Mutating a minibinder against an ArsR family transcriptional regulator

The target is an ArsR family transcriptional regulator from Acidimicrobiaceae.

Target sequence: MSTDDVVTLRKEMDELVGTMCKAMNDPKRLMILYALREGPLSVGNIADLLESNQANISQHLAVLRERGLVESSRQGNSIFYSLRHPKIIDAIDTLRLVMQEEISRRTELYYSI

Starting binder sequence: SKEERIRELLDRLDRLMVLFALLLGAIAAGDEEAIRRLAERYRDDPDFQELVREADGDIDRAEKGMRKIMSRIFDELEAVVKS

Structure prediction before any mutation:
Amino acid sequence: MSTDDVVTLRKEMDELVGTMCKAMNDPKRLMILYALREGPLSVGNIADLLESNQANISQHLAVLRERGLVESSRQGNSIFYSLRHPKIIDAIDTLRLVMQEEISRRTELYYSI
Amino acid sequence: SKEERIRELLDRLDRLMVLFALLLGAIAAGDEEAIRRLAERYRDDPDFQELVREADGDIDRAEKGMRKIMSRIFDELEAVVKS
Repeated sequence: MSTDDVVTLRKEMDELVGTMCKAMNDPKRLMILYALREGPLSVGNIADLLESNQANISQHLAVLRERGLVESSRQGNSIFYSLRHPKIIDAIDTLRLVMQEEISRRTELYYSI
Repeated sequence: SKEERIRELLDRLDRLMVLFALLLGAIAAGDEEAIRRLAERYRDDPDFQELVREADGDIDRAEKGMRKIMSRIFDELEAVVKS
């Protein structure tokens, strides 16, 4: 293992920790990020998809944009939002798989005692 | 040996990440009993005990605690690799 390997591993783990915590802090924001995984959506599209009102979705999108996770663009009379860093979806999926595996193992061990 | 120490430090990081994920799940669920059971189950893991204490049932505090503990382990790993 080289010094460069240590630097790379540190950076990757720091990013994963941040992603895990963002996902757990507000499930609605995670759902919004996930809705955007296949391309840009308007506030109305996101609100319909998540069965939520547009004002609530707009507030979450403002936070996500401030944090640099989404970006907006105008197309005609509508504003569309997209992922600024699409790789965040891969990190979220990895975290969900890890969580599901560990929760399942813990549940099985707990009930088998 | 140097190689054995590196392996031990990497094992600590891997174990800590798994336990952090479990802790976050329990905090997010608001399940204080799950937090207590995790702390008891892994009472022999000093990194995890520090993490549970630092987190105090809060996601943002858990993140800060995790980064602090990780930074300490990574500083040691870097020192061992350079030696």

Every structure and change in binding described here is computed, not measured.

1. Problem: Does tryptophan in place of the binder's Phe74 improve binding over the reference, meaning the best design so far? Solution: No, predicted binding declines. Phe74, on helix 4, rests against the target's Leu9, Arg10 and Met13, whereas the tryptophan variant cannot be placed reliably. The larger ring may not fit. The starting design remains the reference.

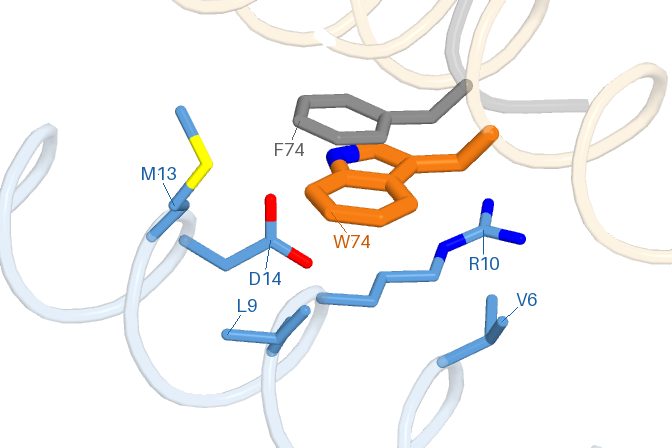
Tryptophan in place of Phe74, with the old side chain gray, the new one orange and target Val6, Leu9, Arg10, Met13 and Asp14 blue. Dashes in these pictures mark polar contacts in a single prediction; some don't hold up in repeat predictions, and the text doesn't count them.

2. Problem: What happens to binding with tyrosine in place of the binder's Asp14? Solution: Predicted binding increases, and this variant becomes the reference. On helix 1, aspartate has no steady partner, while tyrosine reaches the target's Met13 and Lys87. Binder Val18 also gains target Asp90, Ala91 and Thr94, although binder Leu24 and Ile59 lose target Met24. The ring probably helps seat helix 1 across a broader surface.

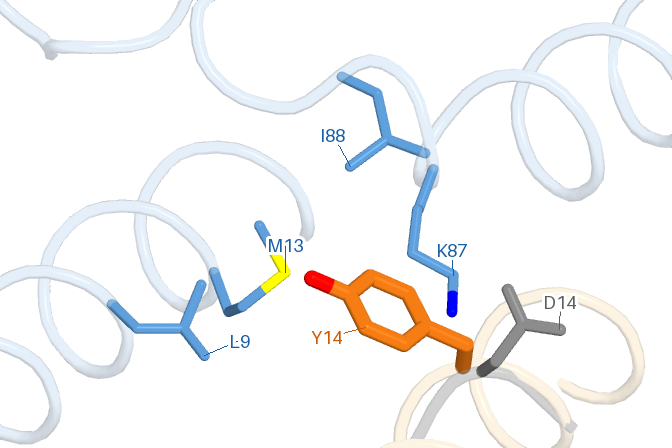
Tyrosine in place of Asp14, overlaid, with target Leu9, Met13, Lys87 and Ile88.

3. Problem: What does valine in place of the binder's Leu24 do to affinity? Solution: It sharply reduces predicted affinity. This helix 1 leucine lies against the target's Met20 and Cys21; valine meets Met24 instead. The binder shifts, separating its Tyr14 from target Lys87 and its Val18 from target Asp90 and Ala91. Valine may be too short to preserve the arrangement.

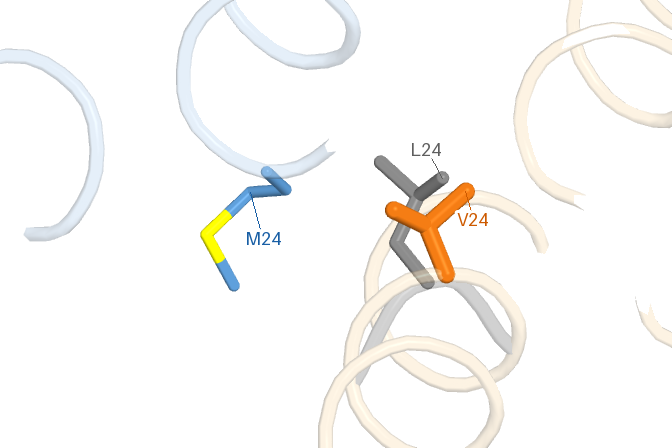
Valine in place of Leu24, overlaid, with target Met24.

4. Problem: How is binding affected by arginine in place of the binder's Leu24? Solution: Very negatively, according to the prediction. Leucine's contacts with target Met20 and Cys21 give way to an uncertain binding arrangement. A long, charged side chain probably suits this nonpolar patch poorly.

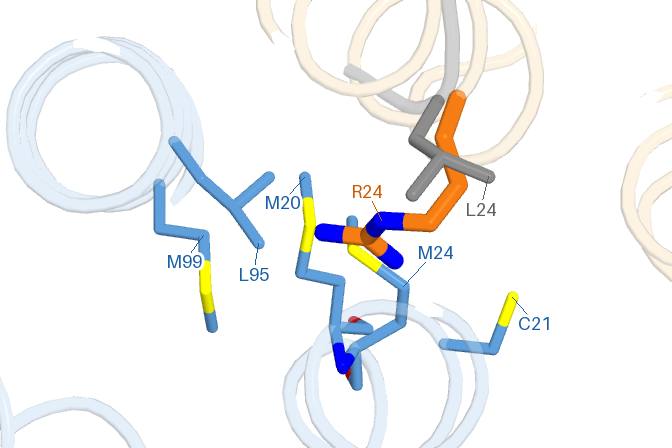
Arginine in place of Leu24, overlaid, with target Met20, Cys21, Met24, Leu95 and Met99.

5. Problem: Does glutamate in place of the binder's Leu10 improve recognition of the target? Solution: No, predicted recognition is about the same, so the reference stands. Either side chain reaches from helix 1 to target Met1, though binder Phe74 loses a backbone hydrogen bond to target Arg10. The end of the target chain may be exposed enough to accommodate a charge.

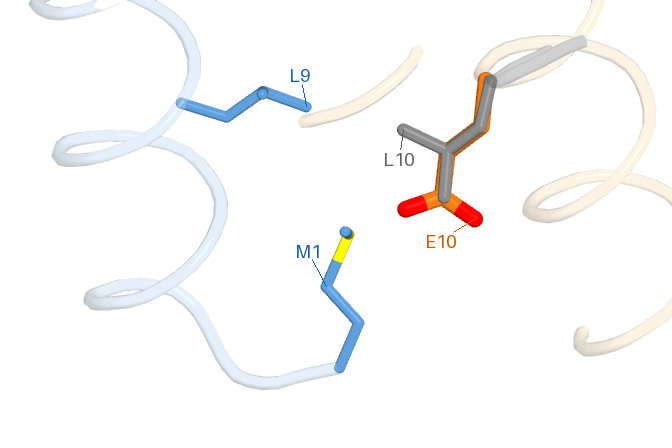
Glutamate in place of Leu10, with target Met1 and Leu9.

6. Problem: With glutamate in place of the binder's Met70, does binding go down? Solution: Yes, predicted binding drops steeply. Methionine extends from helix 4 onto the target's Met13 and Val17, and the variant yields no dependable complex. Burying a carboxylate against these hydrophobic residues is likely to be costly.

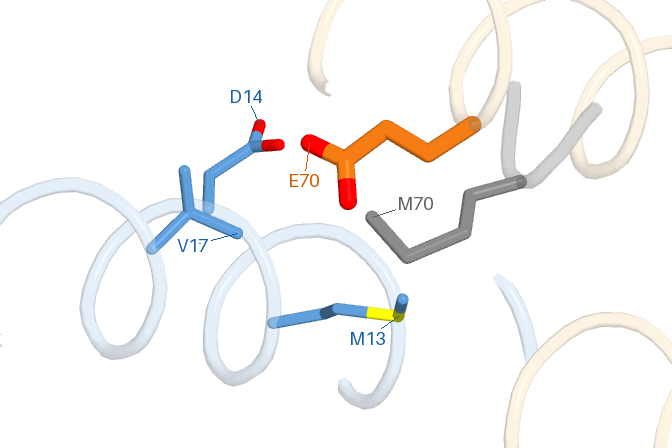
Glutamate in place of Met70, with target Met13, Asp14 and Val17.

7. Problem: Compared with the reference, does alanine in place of the binder's Leu77 improve binding? Solution: No, computed binding declines greatly. Leucine, late in helix 4, covers the target's Met1 and Val6; with alanine, the binder's position is uncertain. A lone methyl group presumably leaves too much of that surface uncovered.

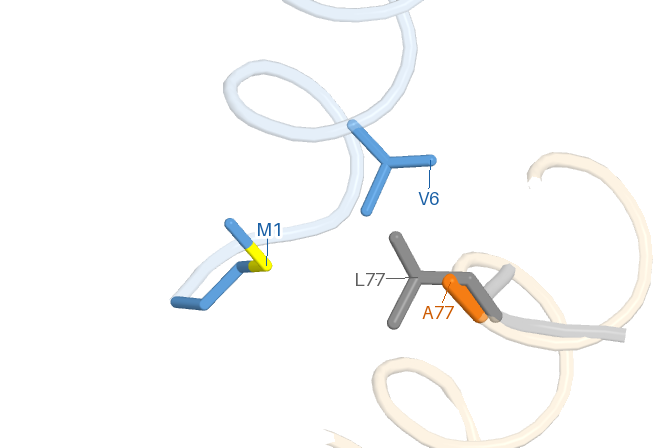
Alanine in place of Leu77, overlaid, with target Met1 and Val6.

8. Problem: Suppose the binder has leucine in place of Phe20. What happens to binding? Solution: Predicted binding stays about level, and phenylalanine is kept. The helix 1 ring touches target Val17, Met20 and Cys21, and leucine retains the first two. Binder Ile59 gains target Met24, while binder Arg67 loses target Val17. A sizeable hydrophobic group seems sufficient here, even without a ring.

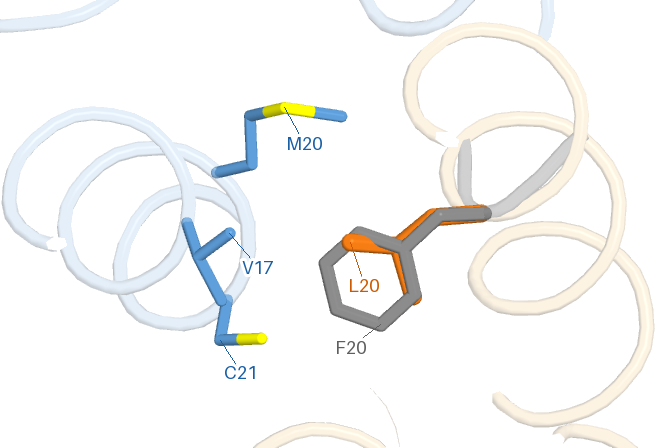
Leucine in place of Phe20, with target Val17, Met20 and Cys21.

9. Problem: What does tyrosine in place of the binder's Phe74 do to affinity? Solution: It greatly reduces modelled affinity. In the reference, Phe74 nestles among target Leu9, Arg10 and Met13 and makes a backbone hydrogen bond to Arg10. The tyrosine variant has no trustworthy placement. Its added hydroxyl may lack either room or a polar partner.

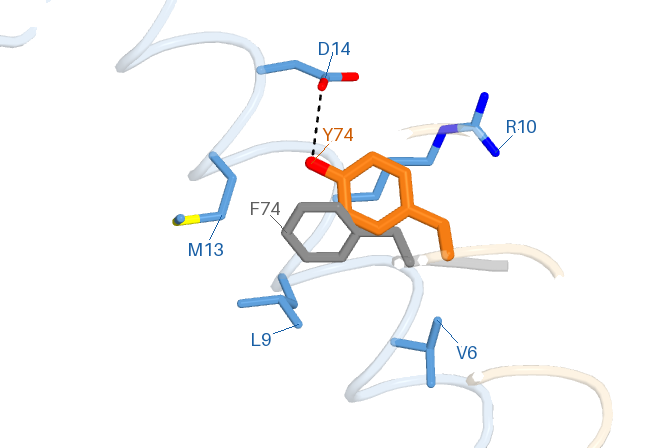
Tyrosine in place of Phe74, with target Val6, Leu9, Arg10, Met13 and Asp14.

10. Problem: How is binding affected by glutamine in place of the binder's Phe74? Solution: The predicted effect is strongly negative. Without the ring against target Leu9, Arg10 and Met13, no convincing complex emerges. A flexible amide probably cannot replace that packing. Together with steps 1 and 9, this suggests that the site selects for both size and nonpolar character.

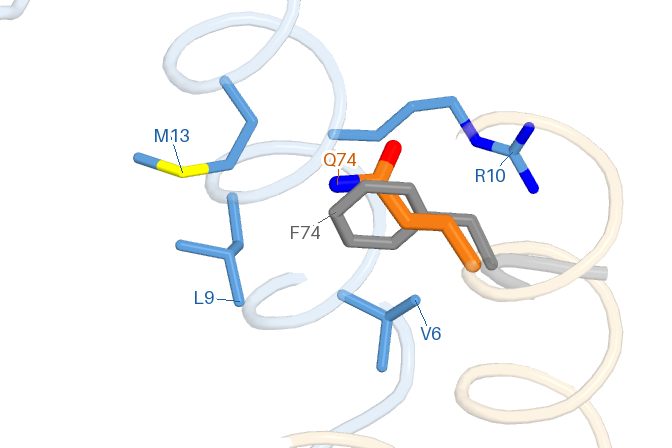
Glutamine in place of Phe74, overlaid, with target Val6, Leu9, Arg10 and Met13.

11. Problem: Does phenylalanine in place of the binder's Met70 improve recognition? Solution: No, computed recognition is essentially unaffected, and methionine stays. Both side chains lie against target Met13 and Val17. Set beside the glutamate of step 6, this implies that hydrophobicity matters more here than exact shape.

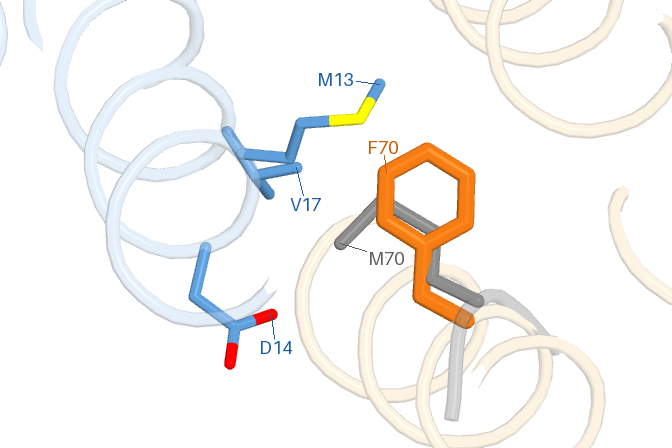
Phenylalanine in place of Met70, with target Met13, Asp14 and Val17.

12. Problem: With glycine in place of the binder's Ala21, does binding go down? Solution: Yes, it is predicted to drop. Alanine, on helix 1, tucks against target Thr94 and Leu95, whereas glycine only grazes target Met20. Removing the methyl group probably costs a close fit, and glycine may also loosen the helix.

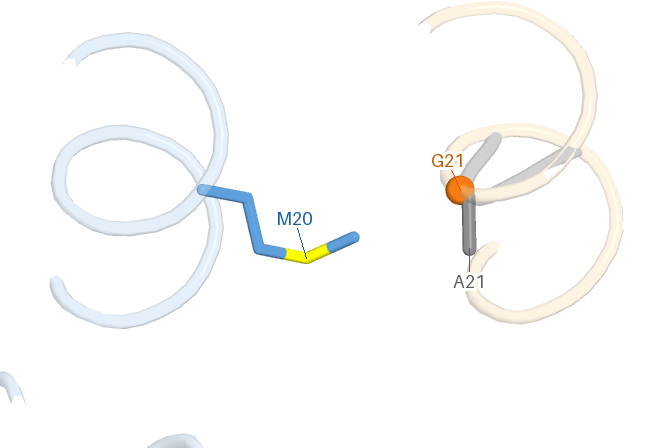
Glycine in place of Ala21, overlaid, with target Met20.

13. Problem: Does leucine in place of the binder's Lys82 improve binding relative to the reference? Solution: No, predicted binding is on a par, so the mutation is not kept. At the end of helix 4, lysine and leucine alike merely brush target Thr3. There appears to be too little contact for added hydrophobicity to help.

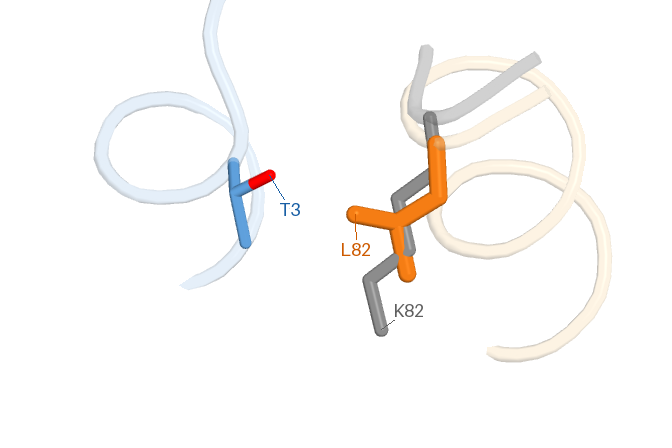
Leucine in place of Lys82, with target Thr3.

14. Problem: What happens to binding with leucine in place of the binder's Met17? Solution: Predicted binding increases greatly, and this variant, which retains Tyr14, becomes the reference. The helix 1 methionine contacts target Leu16, Val17, Met20 and Ala91, while leucine keeps only Leu16, so the contacts do not explain the gain. One possibility is that the less flexible leucine gives up less freedom on binding.

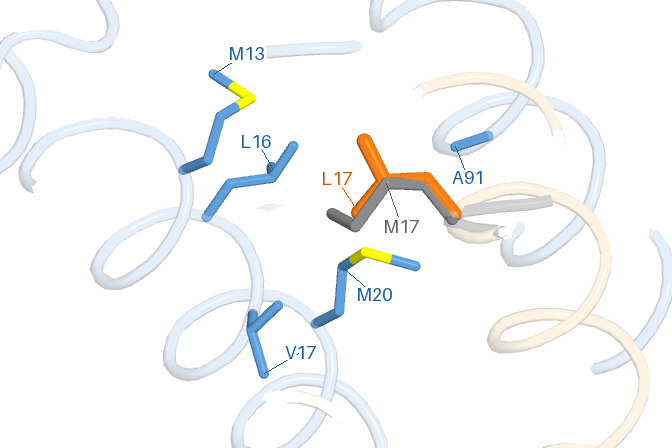
Leucine in place of Met17, with target Met13, Leu16, Val17, Met20 and Ala91.

15. Problem: What does arginine in place of the binder's Leu22 do to affinity? Solution: It reduces expected affinity by a wide margin. This helix 1 leucine leans on target Thr94, whereas arginine meets Val98. Binder Leu17 and Ile59 gain target Met13 and Cys21, respectively, but binder Tyr14 loses target Lys87, and binder Val18 loses target Asp90 and Ala91. The long, charged side chain may unseat this edge of the helix.

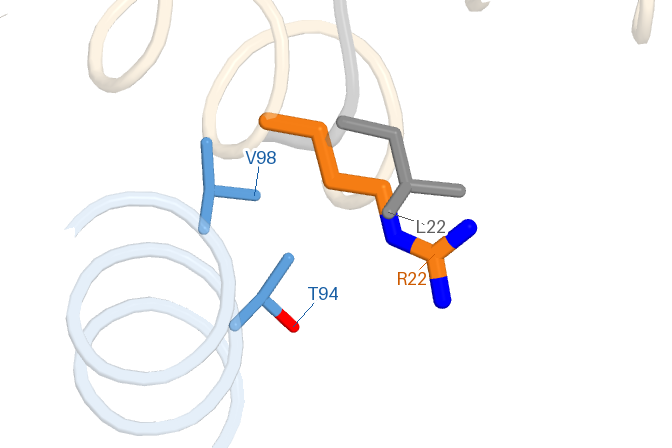
Arginine in place of Leu22, with target Thr94 and Val98.

16. Problem: How is binding affected by aspartate in place of the binder's Leu22? Solution: Predicted binding suffers badly. Where leucine sits against target Thr94, aspartate only skims Thr94 and Val98, and binder Leu24 loses target Leu95. Since both charges fare poorly, leucine's nonpolar surface is probably what matters.

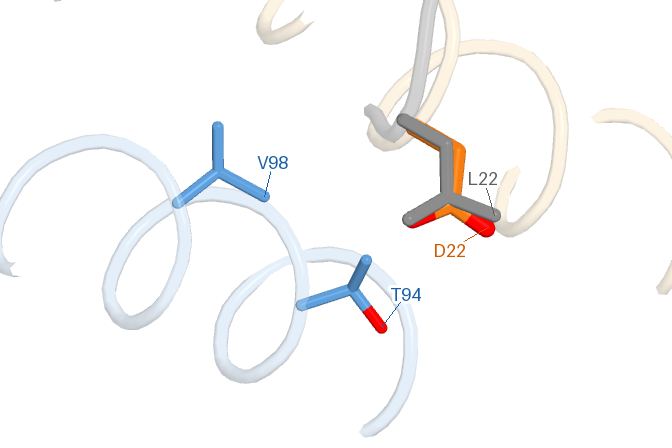
Aspartate in place of Leu22, with target Thr94 and Val98.

The best design overall comes from step 14. It carries tyrosine in place of Asp14 and leucine in place of Met17, and is predicted to bind far better than the starting design, in a confidently modelled complex.

Final binder sequence: SKEERIRELLDRLYRLLVLFALLLGAIAAGDEEAIRRLAERYRDDPDFQELVREADGDIDRAEKGMRKIMSRIFDELEAVVKS

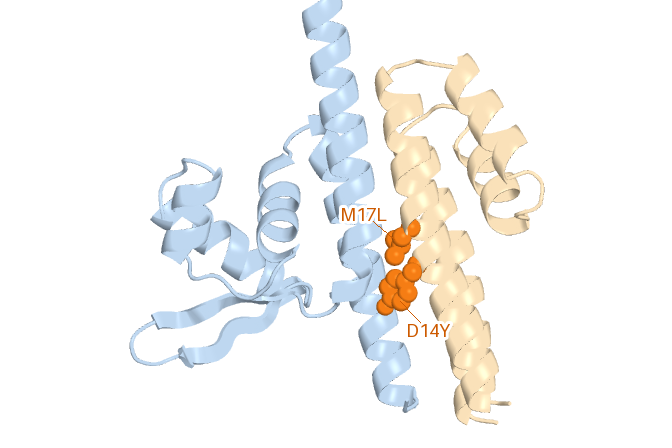
The final complex, with the target pale blue, the binder pale orange and the binder's changed side chains, Tyr14 and Leu17, as orange spheres.

For this target, the predictions favor a largely hydrophobic face built from binder helices 1 and 4. On helix 1, they favor Tyr14 against target Lys87 and Leu17 against target Leu16. Binder Val18, Ala21 and Leu22 together cover target Asp90, Ala91, Thr94 and Leu95, while binder Leu24 reaches target Met20, Cys21 and Leu95. Binder position 20 accepts phenylalanine or leucine.

On helix 4, they favor methionine or phenylalanine at position 70, phenylalanine at 74 and leucine at 77. The final model also has salt bridges from binder Arg67 to target Asp14 and from binder Asp75 and Glu78 to target Arg10, although no step tests their contribution.

The predictions argue against arginine or aspartate at binder position 22, arginine at 24 and glutamate at 70, against shrinking Ala21, Leu24 or Leu77, and against larger or more polar replacements for Phe74. Binder positions 10 and 82 appear more forgiving, each tolerating the one mutation tried there without a predicted gain.